# Mutating a nanobody against a Phyllobacterium regulator

The starting design is a nanobody that lays its CDR3 along a strand of the target, a putative transcriptional regulator from Phyllobacterium. Binder Phe107, Leu109 and Trp111 form backbone hydrogen bonds with target Leu82, Arg80 and Thr78, while binder Ala35, Val50 and Leu99 cover the target's Phe49–Ser51 stretch. All structures and outcomes here are computed, so real binding may differ.

Target: MTNTLHHPSPEEITLPAVLAALGDETRLAIISMLARFGEDERNMTCSYFLSLGSKTALSYHIGKLREAGIIHVRPEGTKRLLSLRRTDLENRFPGFLASILASAEQLAPGAASSSNEFPEQSGLQS

Starting design: QVQLVESGGGSVQAGGSLRLSCAASGYTYDIFSMAWFRQAPGKGDERVAVITDWIDYTNYADSVKGRFTISQDNAKNTVYLQMNSLKPEDTALYYCASLVLLEDNQFSLNWGQGTQVTVSS

Co-folded model of the target and the binder:
């Protein structure tokens, strides 16, 4: 019985691969949402995840983040357990994740749409 | 462990209505968000509607706005999709999804198996 997906070991995580994976508005939104999980009980992160795209699109983006070593994905039948690899990324690139997350928070639908922009969902596709 | 079961699919003539249900069982953690997706034959899949009821958030695909309504009954751990003014292009396998926060700061992203909706002209 194996529910294993390949993840790079911490030593296999490279900055070019991480930067390439993060060069996408949807993937930046995903990691911003994962990073804010549990910080505020009324955090809107969950509501934006399911509105970011189709199942096929979400699976693709999750795969790109996993292959780069940014997130851990554990498949269990019809579900996926998702988390940021914070410790690994901080050990490899001190201060990098914090800087990226601060910038990416402006791309999250709630943060970017403080009543000055329409439509916020179409920006993630362009 | 959350398990999602859809029901309420079937065949209807254009202009008709259907109500889909998605029941979540094995609930041991808060369900933060639920959604309906659809997969039409020979086409890519599409997000239809999202609800995060405890913050009063809903979101709809442009193709269904004004015709479909997502709602949730927390007492029954069930999400619904009321589909009015159905069109042949709404023909698809409709399936639900849930996002659950686990205790160790993990998300559980769960998918249902789907219920077929067929709209004839």
């Amino acid at each position: 019985m194996t529910n294993t997906l390949h993840h790079p070991s911490p030593e296999e995580i490279t900055l070019p691969a991480v930067l390439a994976a993060l060069g996408d508005e949807t993937r930046l939104a995903i990691i911003s949402m994962l990073a804010r999980f549990g910080e505020d009980e009324r955090n809107m992160t969950c509501s934006y995840f399911l509105s970011l795209g189709s199942k096929t699109a979400l699976s693709y983006h999750i795969g790109k983040l996993r292959e780069a070593g940014i997130i851990h994905v554990r498949p269990e039948g019809t579900k996926r357990l998702l988390s940021l690899r914070r410790t690994d990324l901080e050990n490899r690139f001190p201060g990098f994740l914090a800087s990226i997350l601060a910038s990416a928070e402006q791309l999250a639908p709630g943060a970017a749409s403080s009543s000055n922009e329409f439509p916020e969902q179409s920006g993630l596709q362009s | 462990q959350v398990q999602l079961v859809e029901s309420g699919g079937g065949s209807v003539q254009a202009g008709g209505s259907l109500r889909l249900s998605c029941a979540a069982s094995g609930y041991t953690y808060d369900i933060f968000s639920m959604a309906w997706f659809r997969q039409a034959p020979g086409k890519g899949d599409e997000r239809v509607a999202v609800i995060t009821d405890w913050i009063d958030y809903t979101n709809y695909a442009d193709s269904v706005k004004g015709r479909f309504t997502i709602s949730q009954d927390n007492a029954k751990n069930t999400v619904y999709l009321q589909m009015n003014s159905l069109k042949p292009e709404d023909t698809a396998l409709y399936y639900c999804a849930s996002l659950v926060l686990l205790e160790d700061n993990q998300f559980s992203l769960n998918w249902g198996q789907g219920t077929q909706v067929t709209v004839s002209s």

Numbering is sequential along each chain, without an antibody scheme. Mutations are always in the binder, and each mutant is compared with the working design, the best so far.

## Leu101Phe+Leu109Val

Problem: Leu101 packs against target Phe37, and Leu109 against target Phe49. Does Leu101Phe+Leu109Val reduce predicted binding?

Solution: Yes, sharply. No reliable pose emerges. Valine may be too short, or phenylalanine too bulky.

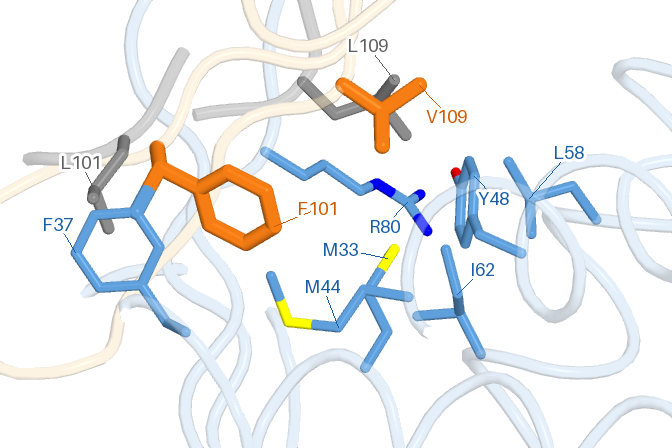
Leu101Phe+Leu109Val near target Phe37 and Arg80, with old side chains gray, new ones orange and target residues blue. Throughout, dashed lines are the polar contacts of just the one model drawn; the discussion ignores those that don't recur across predictions.

## Ser33Glu+Asp104Arg

Problem: Ser33 grazes target Ser47 and Leu50; Asp104 has no lasting contact. Is my colleague right to expect poorer binding from Ser33Glu+Asp104Arg?

Solution: No, predicted binding is stronger, and this becomes the working design. Glu33 hydrogen-bonds to the backbone of target Phe49 and Leu50, probably capping exposed amide groups where a helix begins. Arg104 meets target Gly38, and binder Asn105 gains a hydrogen bond to target Arg86. Either mutation could contribute.

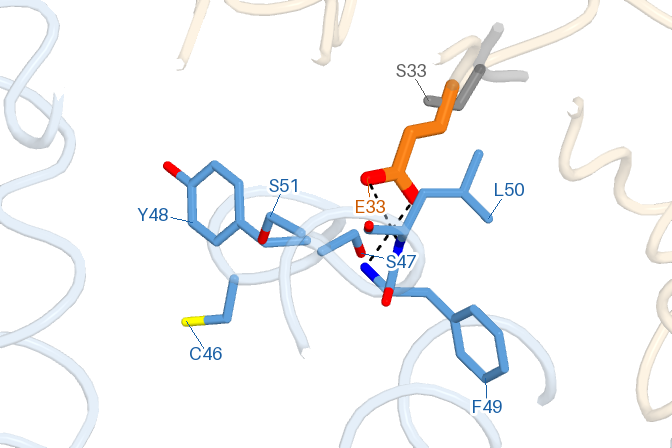
Ser33Glu beside target residues Cys46 to Ser51.

## Ala35Met+Trp54His

Problem: Ala35 rests on target Leu50, and Trp54 on target Met44. Is Ala35Met+Trp54His bad news for binding?

Solution: Yes, very bad in the prediction. The binder has no dependable placement. Methionine may crowd target Leu50, while histidine offers less packing surface.

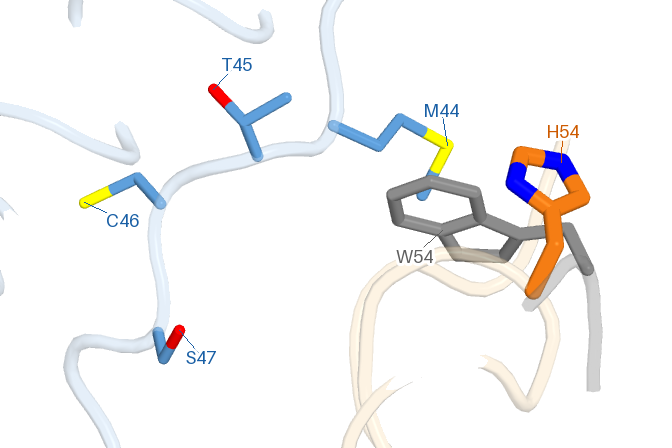
Trp54His beside target residues Met44 to Ser47.

## Arg104Leu+Leu109Tyr

Problem: Arg104 touches target Gly38; Leu109 contacts target Phe49 and Leu82. Does Arg104Leu+Leu109Tyr weaken binding?

Solution: Yes, predicted binding falls steeply. The complex is uncertain, possibly because a large, polar-tipped ring fits leucine's nonpolar site poorly.

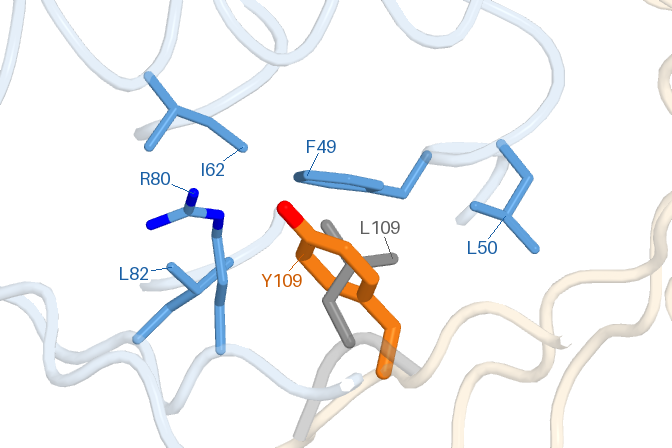
Leu109Tyr overlaid on the earlier pose, near target Phe49 and Leu82.

## Glu33Arg+Thr52Ser

Problem: Glu33 bonds to the target backbone, and Thr52 skims target Ser47 and Tyr48. Does Glu33Arg+Thr52Ser bind more poorly, as my colleague thinks?

Solution: Yes, far more poorly in the model. No convincing pose remains. Arginine cannot accept hydrogen bonds as glutamate does, a plausible cause.

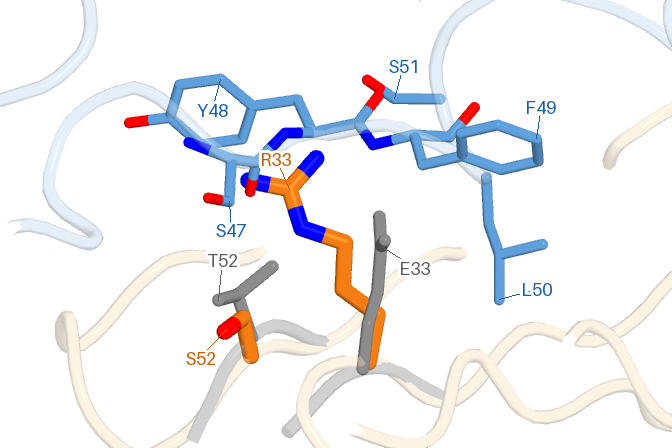
Glu33Arg+Thr52Ser overlaid on the earlier pose, beside target Ser47 to Ser51.

## Phe32Ile+Leu109Phe

Problem: Phe32 packs against target Phe37, and Leu109 against target Phe49 and Leu82. Would Phe32Ile+Leu109Phe be bad news?

Solution: Yes, predicted binding declines. Ile32 keeps target Phe37 and adds Ser47. Phe109 reaches target Leu50, Lys55 and Leu58 but leaves Leu82, while binder Ala97 loses target Leu50. The larger ring may disturb the packing despite its wider reach.

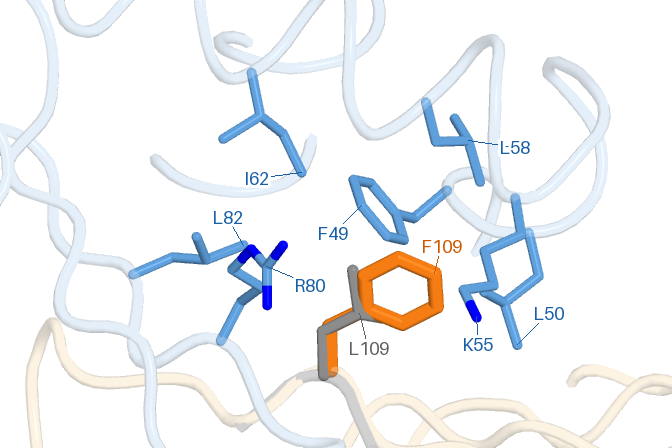
Leu109Phe among target Phe49, Leu50, Lys55, Leu58 and Leu82.

## Glu33Val+Phe107Tyr

Problem: Glu33 engages the target backbone; Phe107 lies against target Leu34 and Phe37. Does Glu33Val+Phe107Tyr reduce binding?

Solution: Yes, the predicted loss is large. The model cannot place the binder reliably. Valine's side chain forms no hydrogen bonds, though tyrosine's added hydroxyl could also matter.

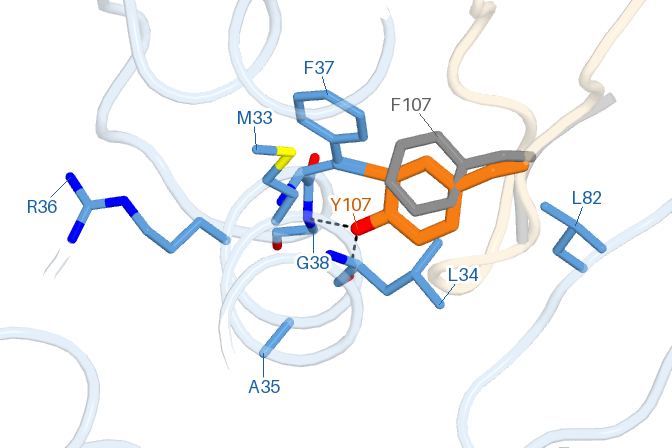
Phe107Tyr near target Leu34, Phe37 and Leu82.

## Ser108Val+Asn110Tyr

Problem: Ser108 brushes target Lys79 to Leu81, and Asn110 packs against target Lys79. My colleague expects poorer binding from Ser108Val+Asn110Tyr; do you agree?

Solution: Yes, the prediction is weaker. Both new residues contact target Lys79, but binder Leu109 loses target Leu82. Bulkier neighbours may nudge it out of position.

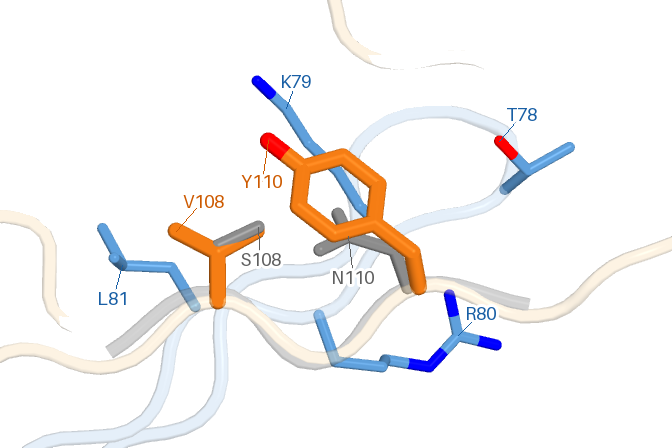
Ser108Val+Asn110Tyr along target Thr78 to Leu81.

## Ser98Asp+Leu109His

Problem: Ser98 lightly touches target Leu50, and Leu109 contacts target Phe49 and Leu82. Is Ser98Asp+Leu109His bad news?

Solution: Yes, predicted binding is far worse. No trustworthy complex results, perhaps because both mutations put strongly polar groups beside a hydrophobic patch.

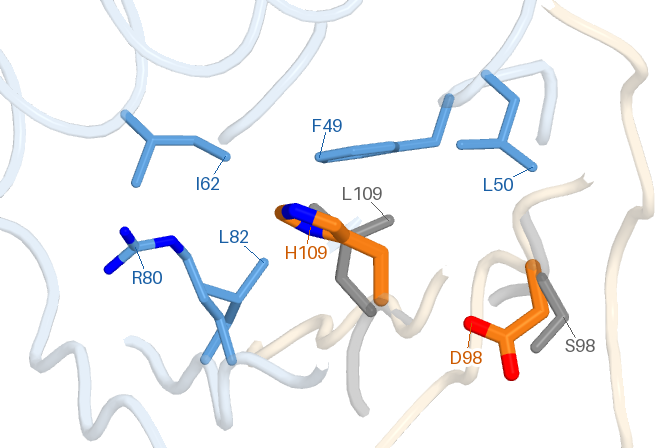
Ser98Asp+Leu109His overlaid on the earlier pose, near target Phe49, Leu50 and Leu82.

## Ala97Trp+Ser108Arg

Problem: Ala97 sits against target Leu50, and Ser108 grazes the target strand. Does Ala97Trp+Ser108Arg lower binding?

Solution: Yes, greatly, according to the model. The pose is unresolved. Tryptophan may overfill alanine's space, and arginine brings positive charge toward target Lys79 and Arg80.

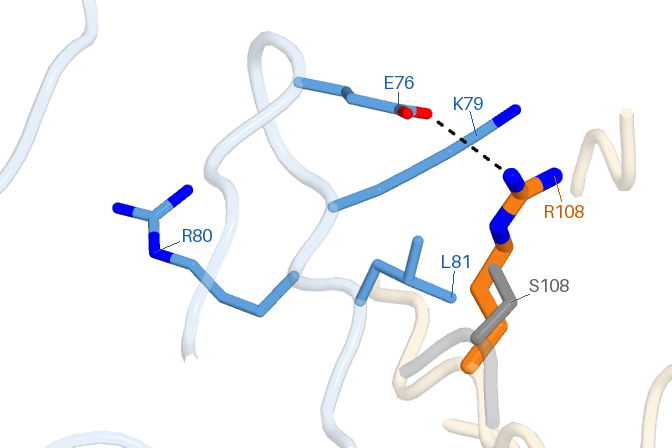
Ser108Arg near target Glu76, Lys79, Arg80 and Leu81.

## Ile55Arg+Asn105Arg

Problem: Ile55 packs against target Tyr48, and Asn105 hydrogen-bonds to target Arg86. Is Ile55Arg+Asn105Arg the poorer binder, as my colleague suspects?

Solution: No, it is predicted to bind more strongly and becomes the working design. Arg55 has no stable contact. Arg105 packs against target Gly38 and Arg86 despite the latter's like charge, and binder Val50 contacts target Leu50. These contacts do not clearly explain the gain.

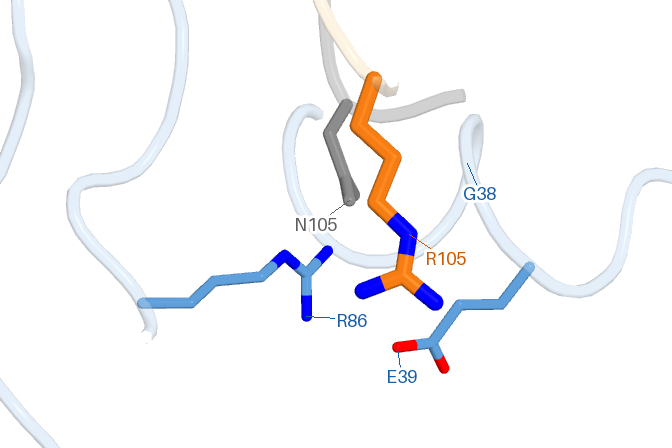
Asn105Arg near target Gly38, Glu39 and Arg86.

## Glu33Leu+Leu99Phe

Problem: Glu33 spans target Ser47 to Leu50, and Leu99 touches target Phe49. Is Glu33Leu+Leu99Phe bad news?

Solution: Yes, the predicted drop is large. The binder shifts, with Leu33 keeping only target Phe49 and Phe99 adding target Met33 and Leu82. Binder Asp45 loses its hydrogen bond to the target Thr56 side chain. The added packing apparently cannot replace glutamate's hydrogen bonds, though the ring may itself displace the binder.

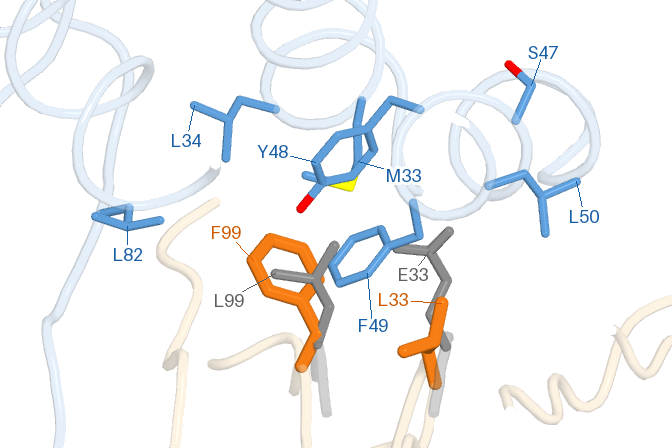
Glu33Leu+Leu99Phe near target Met33, Phe49, Leu50 and Leu82.

## Phe32Ile+Val100Ser

Problem: Phe32 contacts target Phe37, while Val100 has no regular partner. Does Phe32Ile+Val100Ser reduce binding?

Solution: No, predicted binding increases, and this becomes the working design. Ile32 contacts target Phe37 and Met44, Ser100 remains unengaged, and binder Trp54 gains a hydrogen bond to the target Thr45 backbone. Isoleucine may let CDR2 settle closer, though the two mutations' effects are not separated. The result also casts suspicion on Leu109Phe in the earlier Phe32Ile mutant.

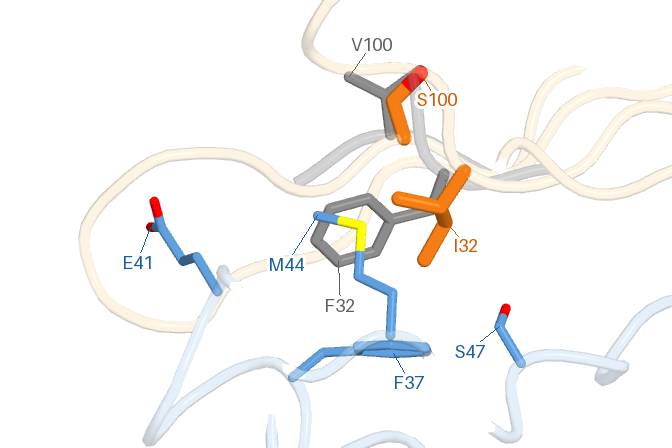
Phe32Ile+Val100Ser near target Phe37, Glu41, Met44 and Ser47.

## Ile32Leu+Phe107Tyr

Problem: Ile32 touches target Phe37 and Met44; Phe107 touches target Leu34 and Phe37. My colleague thinks Ile32Leu+Phe107Tyr binds more poorly; is that so?

Solution: No, predicted binding is comparable, and the working design stays. Leu32 only skims target Ser47, and binder Trp54 loses its hydrogen bond, which seems dispensable. Tyr107 keeps target Leu34 and the backbone bond to Leu82. This tolerance suggests that Glu33Val drove the earlier loss with Phe107Tyr.

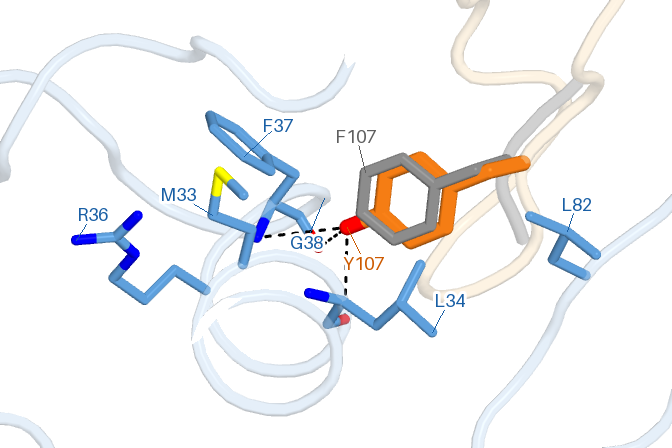
Phe107Tyr beside target Leu34, Phe37 and Leu82.

## Ser98Thr+Leu99Met

Problem: Ser98 brushes target Leu50, and Leu99 packs against target Phe49. Is Ser98Thr+Leu99Met bad news?

Solution: No, it is neither good nor bad in the prediction, so the working design stays. Both residues keep their partners as the pose shifts. Binder Glu33 trades hydrogen bonds to target Ser47 and Tyr48 for one to the Ser51 backbone, and binder Asp53 bonds to target Tyr48. These exchanges probably balance.

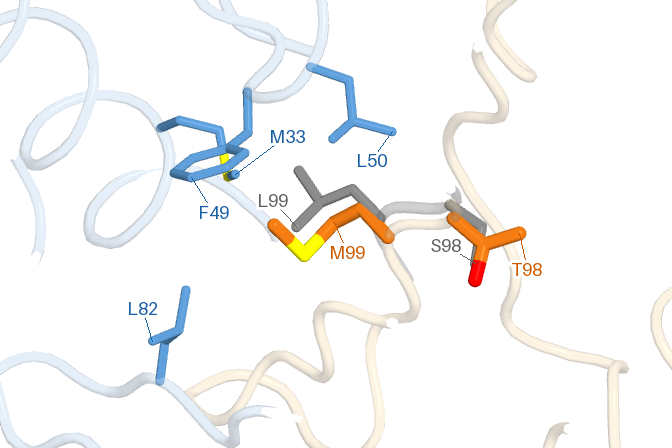
Ser98Thr+Leu99Met near target Met33, Phe49, Leu50 and Leu82.

## What this target wants

The best design carries Phe32Ile+Ser33Glu+Ile55Arg+Val100Ser+Asp104Arg+Asn105Arg. Its interface is modelled with confidence, and its predicted binding is far better than the starting design's.

Final design: QVQLVESGGGSVQAGGSLRLSCAASGYTYDIIEMAWFRQAPGKGDERVAVITDWRDYTNYADSVKGRFTISQDNAKNTVYLQMNSLKPEDTALYYCASLSLLERRQFSLNWGQGTQVTVSS

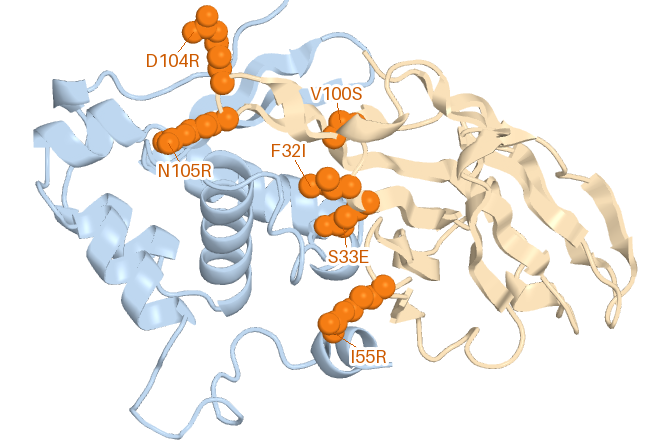
The final complex, with the target pale blue, the binder pale orange and side chains that differ from the start as orange spheres.

The predictions favor glutamate at binder position 33, hydrogen-bonding to the target backbone around Phe49 and Leu50. They also favor leucine at binder 109, against target Phe49, within a CDR3 strand paired to target Thr78, Arg80 and Leu82. Every mutant replacing either residue fares worse, although each carries a second mutation.

Around these anchors, the favored binder has small alanines at 35 and 97 against target Leu50, leucine or methionine at 99 against target Phe49, and phenylalanine or tyrosine at 107 against target Leu34. Isoleucine or leucine serves at 32. Binder Asp45 and Trp111, never varied, bond to target Thr56 and Thr78.

The predictions argue against losing the hydrogen-bond acceptor at 33, crowding target Leu50, putting polar groups into that hydrophobic patch, or enlarging binder positions 108 and 110 together.